Fitting a minibinder to the BRCT domain of DNA ligase 4

How does a small protein grip a surface where greasy side chains lie among charged ones? Covering hydrocarbon is generally favorable, but every polar group buried along with it gives up water and needs a new partner. That is the problem posed by our target, the BRCT domain of DNA ligase 4 from Candida glabrata.

Here is the target: HRSDIFDGMYFYVLSDYFDGVKRKRIKKSEIQKVIVANGGQLVQNVITRNYNLNDLRIISSRNTVECNSLIVRGYDIISPKWVFDCLLSGKIMKLEPSHC

And here is the starting design, a helical minibinder of 93 residues: MSLRELLAFLVPEDVKKVIEELKKLLGDDVLVYILLSAGPSTDEEYKEIAEGMIKRRKEEPEVYEKNMRFLREIAEKEKEEVEEEIEKARRRR

Predicted complex (target, then binder):
Amino acid sequence: HRSDIFDGMYFYVLSDYFDGVKRKRIKKSEIQKVIVANGGQLVQNVITRNYNLNDLRIISSRNTVECNSLIVRGYDIISPKWVFDCLLSGKIMKLEPSHC
Amino acid sequence: MSLRELLAFLVPEDVKKVIEELKKLLGDDVLVYILLSAGPSTDEEYKEIAEGMIKRRKEEPEVYEKNMRFLREIAEKEKEEVEEEIEKARRRR
């Protein structure tokens, strides 16, 4: 049995992930690689495409200009921590404050 | 650099006992979770993640190792950055 934990899900990864105090930096490419390895599909642009809000996961810190425009459109911004917690636990984790 | 030194830098003192217990169950794989966390987790989150890892390792070992291979690669890069920060802190005191 292979891990398809993210099967049927679409991910838009905006940037490298940064802790606000620079304790860690995770490259965008590493986040994308993990998503694809587990059945997720990558989206490169949401400006010209309509996605069901429940089908698309926006992965980034919340403080970018693009994040703000996506929030206005109704998308949630989700930390890469959520992606890793799902992989470690083996299930789709419920979003907690630590995931945002 | 030793695991103890990394944990002393990365996690709050009040959760270190929980992490030491999880290390007995998961070995160095507990460090993968610690290195990939964006910030401090609650005791409940640490336990839920660890329970999931133990269950997946027992029930689906091939899936567990596939995921951990990717996550270990990412965690190793993060470990190098943390070690650099610790060395900087030692020089500045």
């Amino acid at each position: 049995h292979r891990s398809d934990i993210f099967d049927g899900m679409y991910f838009y990864v905006l940037s490298d992930y940064f802790d606000g105090v620079k304790r860690k930096r995770i490259k965008k490419s590493e986040i994308q690689k993990v998503i694809v390895a587990n059945g997720g599909q990558l989206v490169q642009n949401v400006i010209t495409r309509n996605y069901n809000l429940n089908d698309l996961r926006i992965i980034s810190s919340r403080n970018t200009v693009e994040c703000n425009s996506l929030i206005v459109r109704g998308y949630d911004i989700i930390s890469p921590k959520w992606v890793f917690d799902c992989l470690l636990s083996g299930k789709i984790m419920k979003l907690e404050p630590s995931h945002c | 650099m030793s695991l103890r030194e990394l944990l002393a830098f990365l996690v709050p003192e009040d959760v270190k006992k929980v992490i030491e217990e999880l290390k007995k169950l998961l070995g160095d794989d507990v460090l993968v979770y610690i290195l990939l966390s964006a910030g401090p987790s609650t005791d409940e989150e640490y336990k839920e993640i660890a329970e999931g890892m133990i269950k997946r390792r027992k029930e689906e070992p091939e899936v567990y190792e596939k995921n951990m291979r990717f996550l270990r690669e990412i965690a190793e890069k993060e470990k190098e950055e943390v070690e650099e920060e610790i060395e900087k802190a030692r020089r500045r005191r």

However plausible they look, the structures and binding effects I describe are computed, not measured. Every mutation is in the binder, and each mutant is compared with the best design so far, which I call the template.

We begin with F to L at position 70, in helix 5. Put simply, this mutation is predicted to make the binder stick far more tightly. The phenylalanine rests on target A37, whereas the leucine lies against target K33 and V34, and binder N67 gains a hydrogen bond to the backbone of target L87. I infer that the smaller side chain lets the helix seat better. This mutant becomes the template.

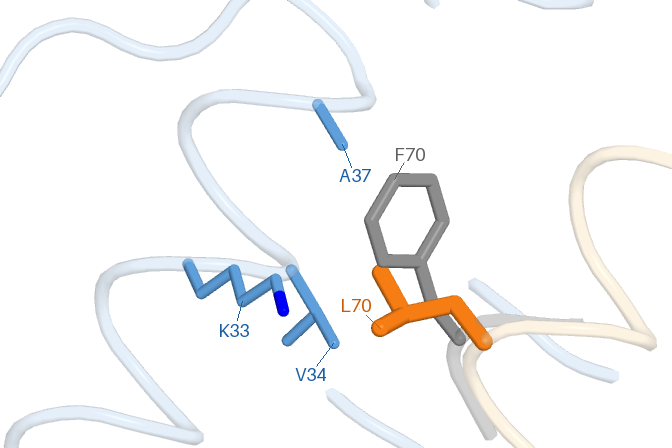
F to L at position 70, with the old side chain gray, the new one orange, and target K33, V34 and A37 blue. Dashes in these pictures mark polar contacts in a single prediction; the description keeps to bonds found in a majority of the models.

Next is E to Q at position 78, further along helix 5. Taken alone, this mutant is expected to bind about as tightly as the template. Glutamine keeps the contact with target I26 and adds packing against target R25 and a hydrogen bond to its backbone. These bring no evident benefit, and the template stays.

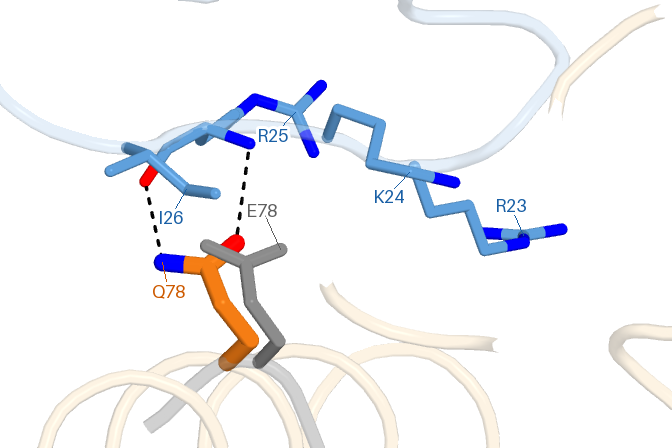
E to Q at position 78, beside target R23, K24, R25 and I26.

Now we pair that same mutation with A to G at position 38, in a loop. This mutant behaves as an improved binder in the model. Binder Q78 again bonds to the backbone of target R25. The backbone at 38 switches its hydrogen bond from target Y17 to K22, while binder E45 loses its bond to target S98. Since Q78 alone changes little, the flexible glycine probably matters, by itself or with the glutamine. Both are carried forward.

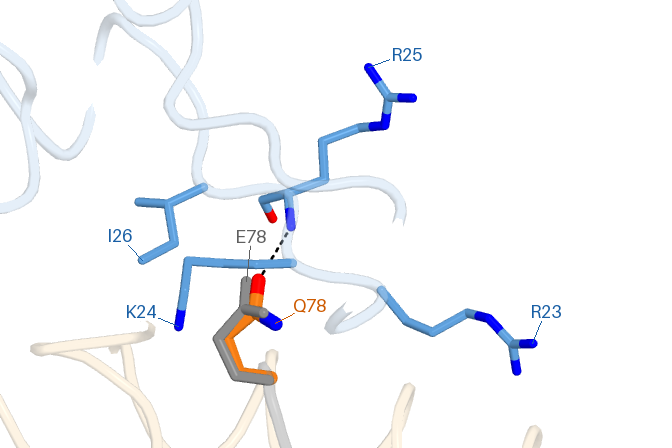
E to Q at position 78 in the double mutant, with target R23, K24, R25 and I26.

Consider G to S at position 52, in helix 4, with I to R at position 74, in helix 5. In short, the pair makes predicted binding far weaker. Serine adds a hydrogen bond to the backbone of target S89. Arginine adds one to the backbone of target R25 and, like isoleucine, touches target I26 and E30. However, binder R56 and V63 lose contacts with the target's N terminus. The larger residues may shift the binder, though I cannot separate their effects.

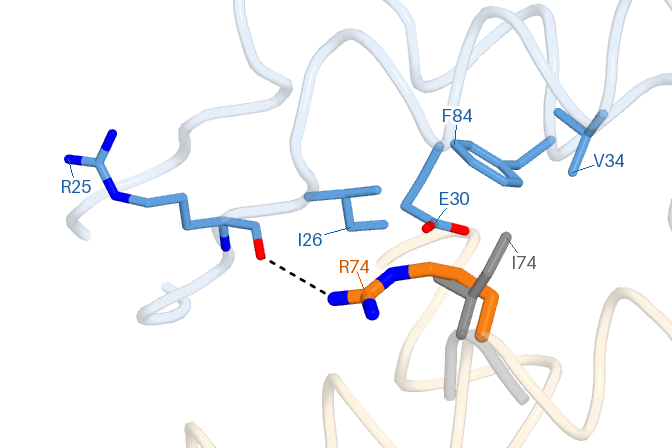
I to R at position 74, among target R25, I26, E30, V34 and F84.

Then come L to M at position 25, in helix 2, and K to E at position 77, in helix 5. By prediction, this mutant may well bind as tightly as the template. Neither residue at 25 has a lasting contact with the target. At 77, a salt bridge to target E30 gives way to two neighboring negative charges, which water perhaps screens. Neither mutation is kept.

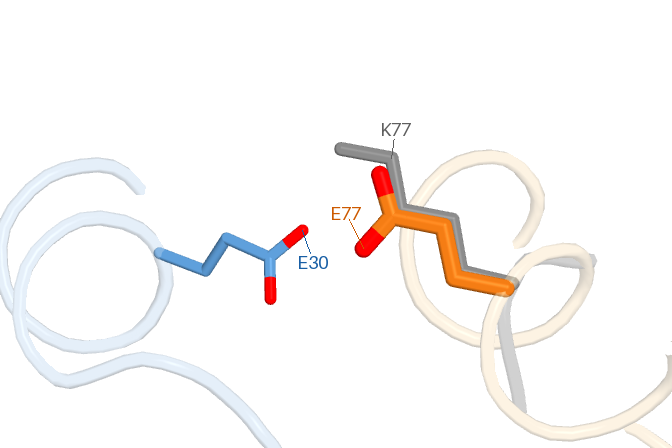
K to E at position 77, next to target E30.

With E to S at position 73, in helix 5, the modelled binder is equivalent to the template. Glutamate only grazes target K33, and serine has no regular partner, so there seems little to lose. We keep the glutamate.

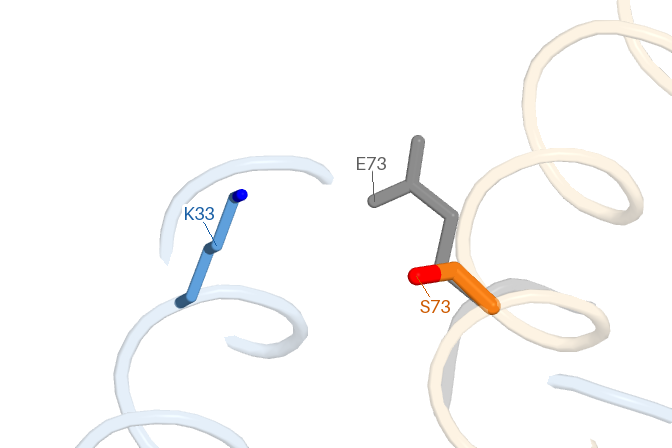
E to S at position 73, with target K33.

Now take E to L at position 73 and E to R at position 85, on the same helix. Simply put, the binder is predicted to stick just as before. Leucine finds no stable contact. Arginine gives up the salt bridge to target R23 but still lies against it, which suggests that this charge pair contributes little overall. The template is unchanged.

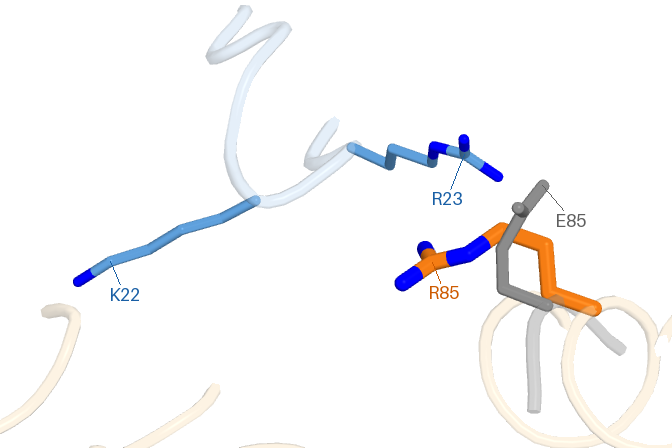
E to R at position 85, with target K22 and R23.

The next mutant combines S to Y at position 37, in helix 3, with I to F at position 74. It is expected to bind far less tightly than the template. The calculation cannot place it reliably on the target, so I can describe only the old contacts. Binder S37 hydrogen bonds to target K81 and D85 and, through its backbone, to Y17, while binder I74 leans on target I26 and E30. Either ring might be too bulky for its site.

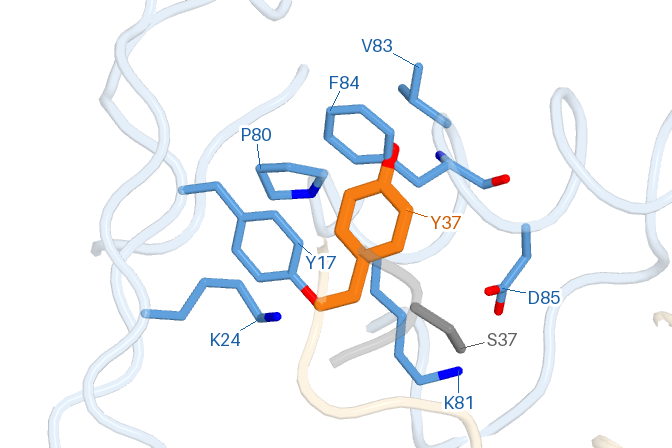
S to Y at position 37, laid onto the template's pose, with target Y17, K24, P80, K81, V83, F84 and D85.

What about L to I at position 7, in helix 1, with K to E at position 66, in helix 5? In the model, this mutant behaves much like the template. Position 7 has no persistent target contact either way. At 66, lysine merely brushes target H1 and R2, and glutamate brushes only H1. Both positions appear peripheral, and neither mutation is kept.

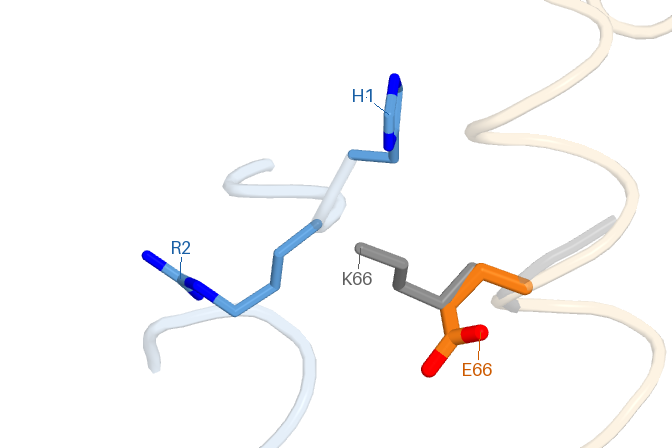
K to E at position 66, near target H1 and R2.

We turn to Y to R at position 33, in helix 3. Put simply, predicted binding stays where it is. Arginine preserves the contact with target L88 and forms a salt bridge with target D85, but it also approaches the positive target K81, which loses its hydrogen bond from binder S37. Gains and losses may cancel, and the template stands.

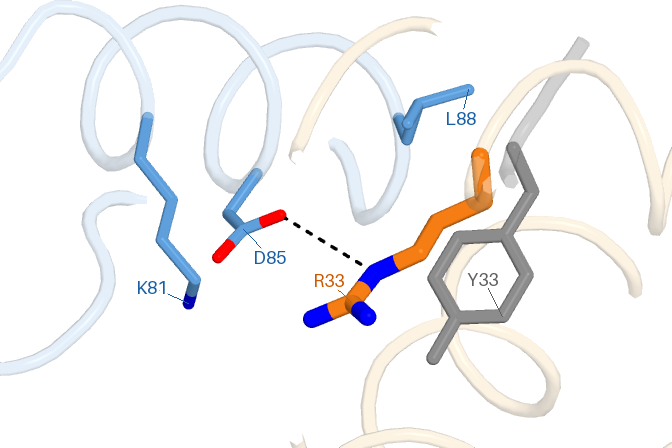
Y to R at position 33, with target K81, D85 and L88.

Next, L to I at position 36, in helix 3, accompanies L to F at position 70. This mutant is expected to bind far less tightly than the template. Residue 36 still meets target F84, and residue 70 still meets target K33 and V34, so merely touching them is not enough. Binder G38 and N67 lose their hydrogen bonds to target K22 and L87, respectively. Our first mutant makes phenylalanine the likely cause, although isoleucine may contribute.

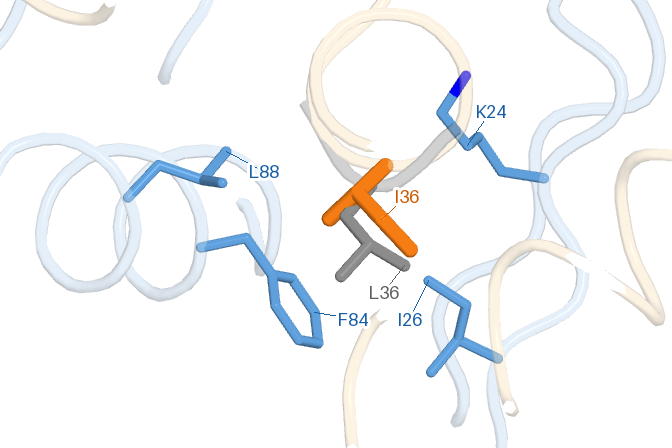
L to I at position 36, with target K24, I26, F84 and L88.

Now we try L to M at position 36 with E to V at position 85. The computed binder is on a par with the template. Methionine holds on to target F84 and also reaches I26. Valine stays against target R23 without a salt bridge, which again looks dispensable. Neither is carried forward.

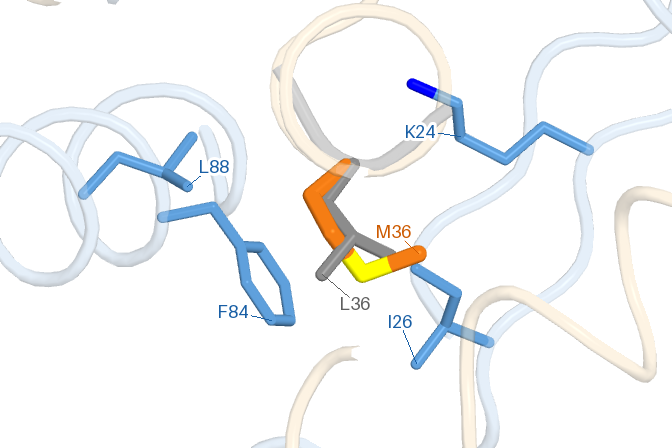
L to M at position 36, with target K24, I26, F84 and L88.

Take L to I at position 25 with Y to M at position 33. In plain terms, the pair is predicted to make the binder stick more tightly. Position 25 still has no regular partner, and methionine only skims target L88, where tyrosine makes fuller contact. Binder E45 regains its hydrogen bond to target S98, while binder G38 loses its bond to target K22. These contacts do not explain the gain or tell us which mutation supplies it. Both enter the template.

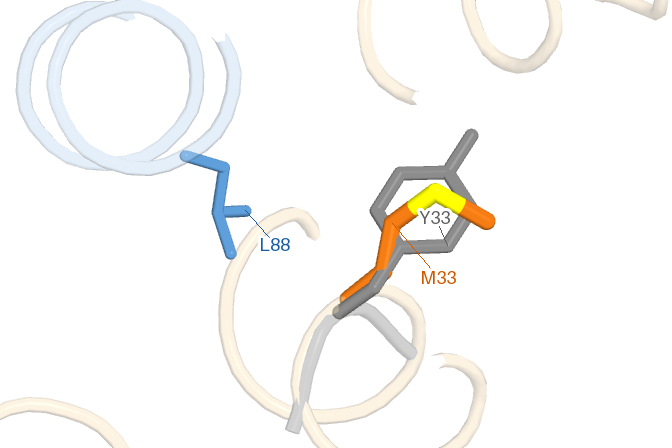
Y to M at position 33, beside target L88.

Next come M to F at position 53, in helix 4, and Q to Y at position 78. By prediction, this mutant may well bind less tightly than the template. Methionine sits against target L88, but the rigid phenylalanine hardly reaches it. Tyrosine trades target R25 and I26 for packing on K24 and a hydrogen bond to the backbone of K22. Either loss of nonpolar contact could be responsible.

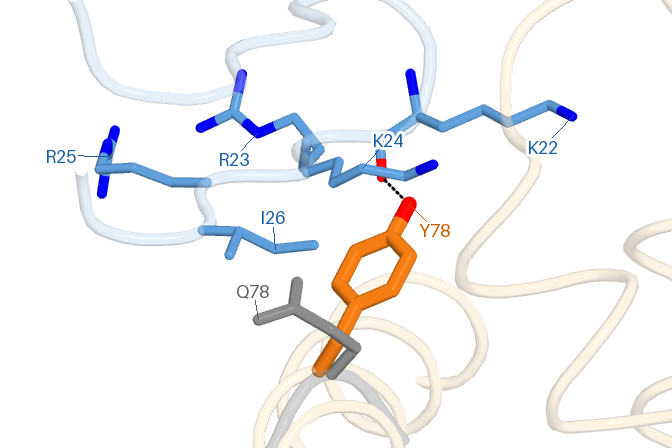
Q to Y at position 78, with target K22, R23, K24, R25 and I26.

With S to F at position 37, the mutant behaves as a severely compromised binder in the model. The ring lies against target K81, but the hydrogen bonds to target Y17, K81 and D85 disappear, as does the one from binder S41 to target K81. Here the mutation is isolated, and I infer that this site needs a small polar residue. That also fits the earlier tyrosine mutant.

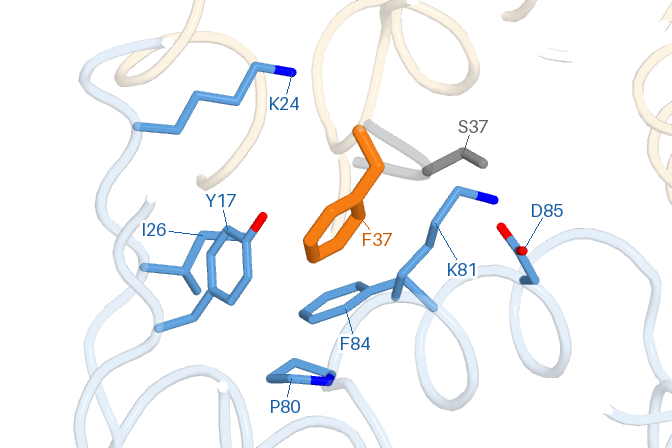
S to F at position 37, among target Y17, K24, I26, P80, K81, F84 and D85.

We revisit K to E at position 77, now by itself. Put simply, the binder is expected to stick just as before. The salt bridge to target E30 again becomes a like-charge pair, and binder E45 loses its bond to target S98. Neither interaction seems essential, and the template keeps its lysine.

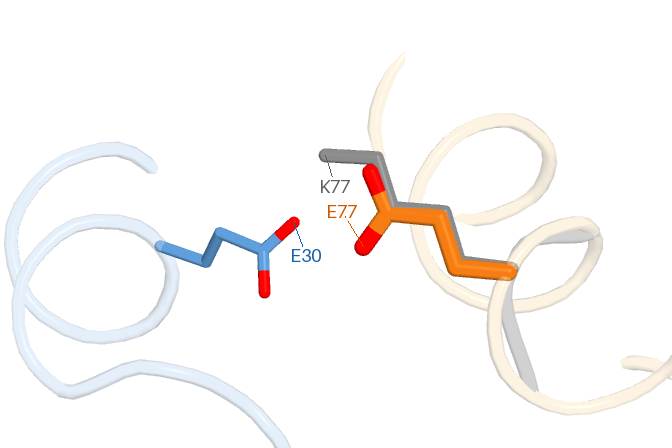
K to E at position 77 as a single mutation, with target E30.

Consider G to Y at position 52 with I to L at position 74. Taken together, they give weaker predicted binding than the template. Tyrosine lies against target S89 and K91, while binder E48 loses its packing and salt bridge with that lysine. Residue 74 moves from target I26 to E30 and F84. The ring may displace E48, or leucine may fit less well, and this pair cannot tell us which.

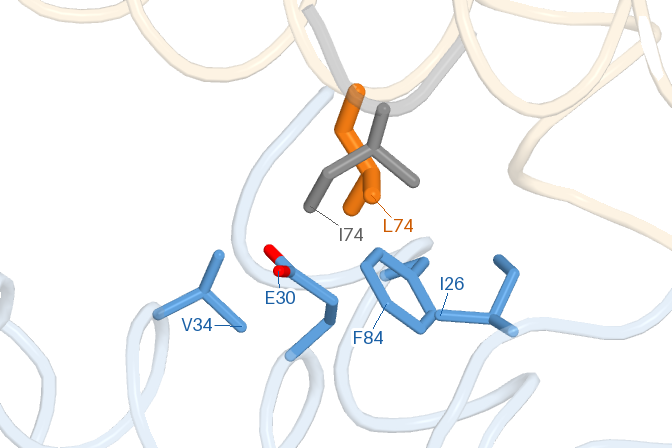
I to L at position 74, with target I26, E30, V34 and F84.

With Q to E at position 78, the modelled binder matches the template. Glutamate retains both the hydrogen bond to the backbone of target R25 and the contact with target I26. As the opposite swap also suggests, charge seems to matter little here. Glutamine stays.

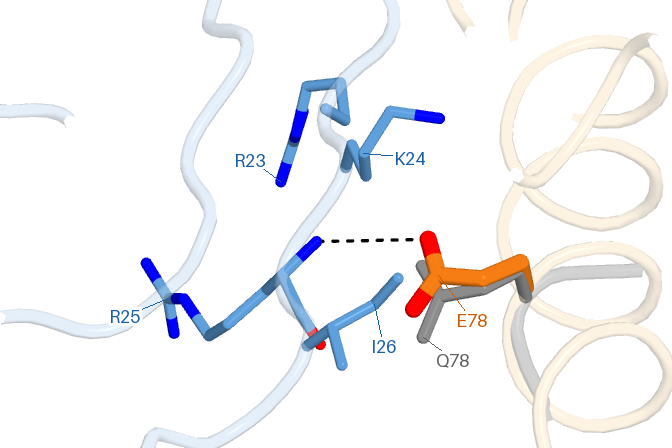
Q to E at position 78, beside target R23, K24, R25 and I26.

Now take L to S at position 35, in helix 3, with R to M at position 56, in helix 4. In short, the binder is predicted to stick less tightly. Residue 35 goes from grazing target K24 to bonding with it through the binder's backbone. Methionine still touches target G90 but lacks arginine's hydrogen bond to target S3. Binder N67 and E85 also lose their links to target L87 and R23, respectively. The lost polar contacts may explain the decline, but neither mutation is tested alone.

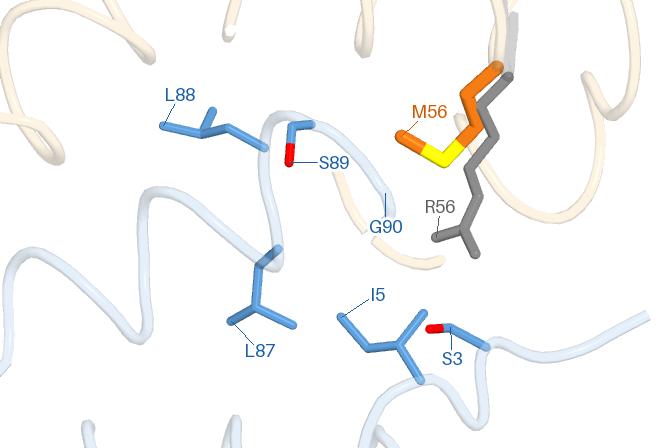
R to M at position 56, with target S3, I5, L87, L88, S89 and G90.

The best design is therefore the template carrying I25, M33, G38, L70 and Q78. It has a confidently modelled interface and is predicted to bind far better than the start.

Its sequence is: MSLRELLAFLVPEDVKKVIEELKKILGDDVLVMILLSGGPSTDEEYKEIAEGMIKRRKEEPEVYEKNMRLLREIAEKQKEEVEEEIEKARRRR

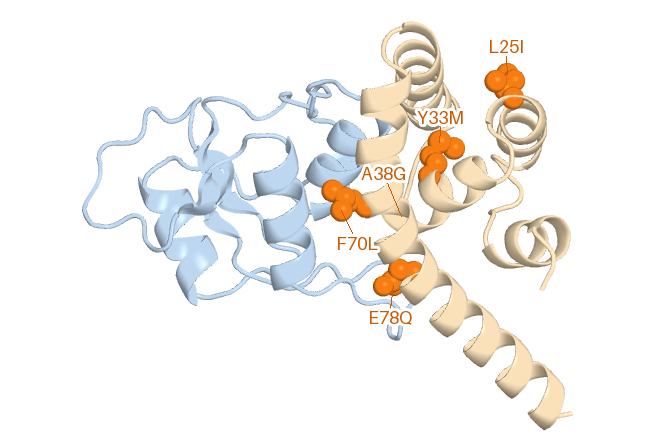
The final complex, with the target pale blue, the binder pale orange, and side chains that differ from the start as orange spheres.

So what does this target want? The predictions favor a nonpolar center, with binder L36, I49, M53 and L71 covering the patch formed by target F84, L87 and L88. They strongly favor leucine over phenylalanine at binder position 70, and a small hydrogen-bonding serine at 37, facing target K81 and D85. Paired mutations give more tentative support to glycine at 38 and 52, isoleucine at 74 against target I26, and M33 together with I25.

Around that center, the favored design has hydrogen bonds from binder R56 to target S3, from binder N67 to the backbone of target L87, and from binder Q78 to the backbone of target R25, where glutamate serves equally well. Charge at binder positions 66, 73, 77 and 85 appears negotiable. Above all, the predictions advise against aromatic rings at 37 and 70, and they suggest caution with added bulk at 52, 53, 74 and 78.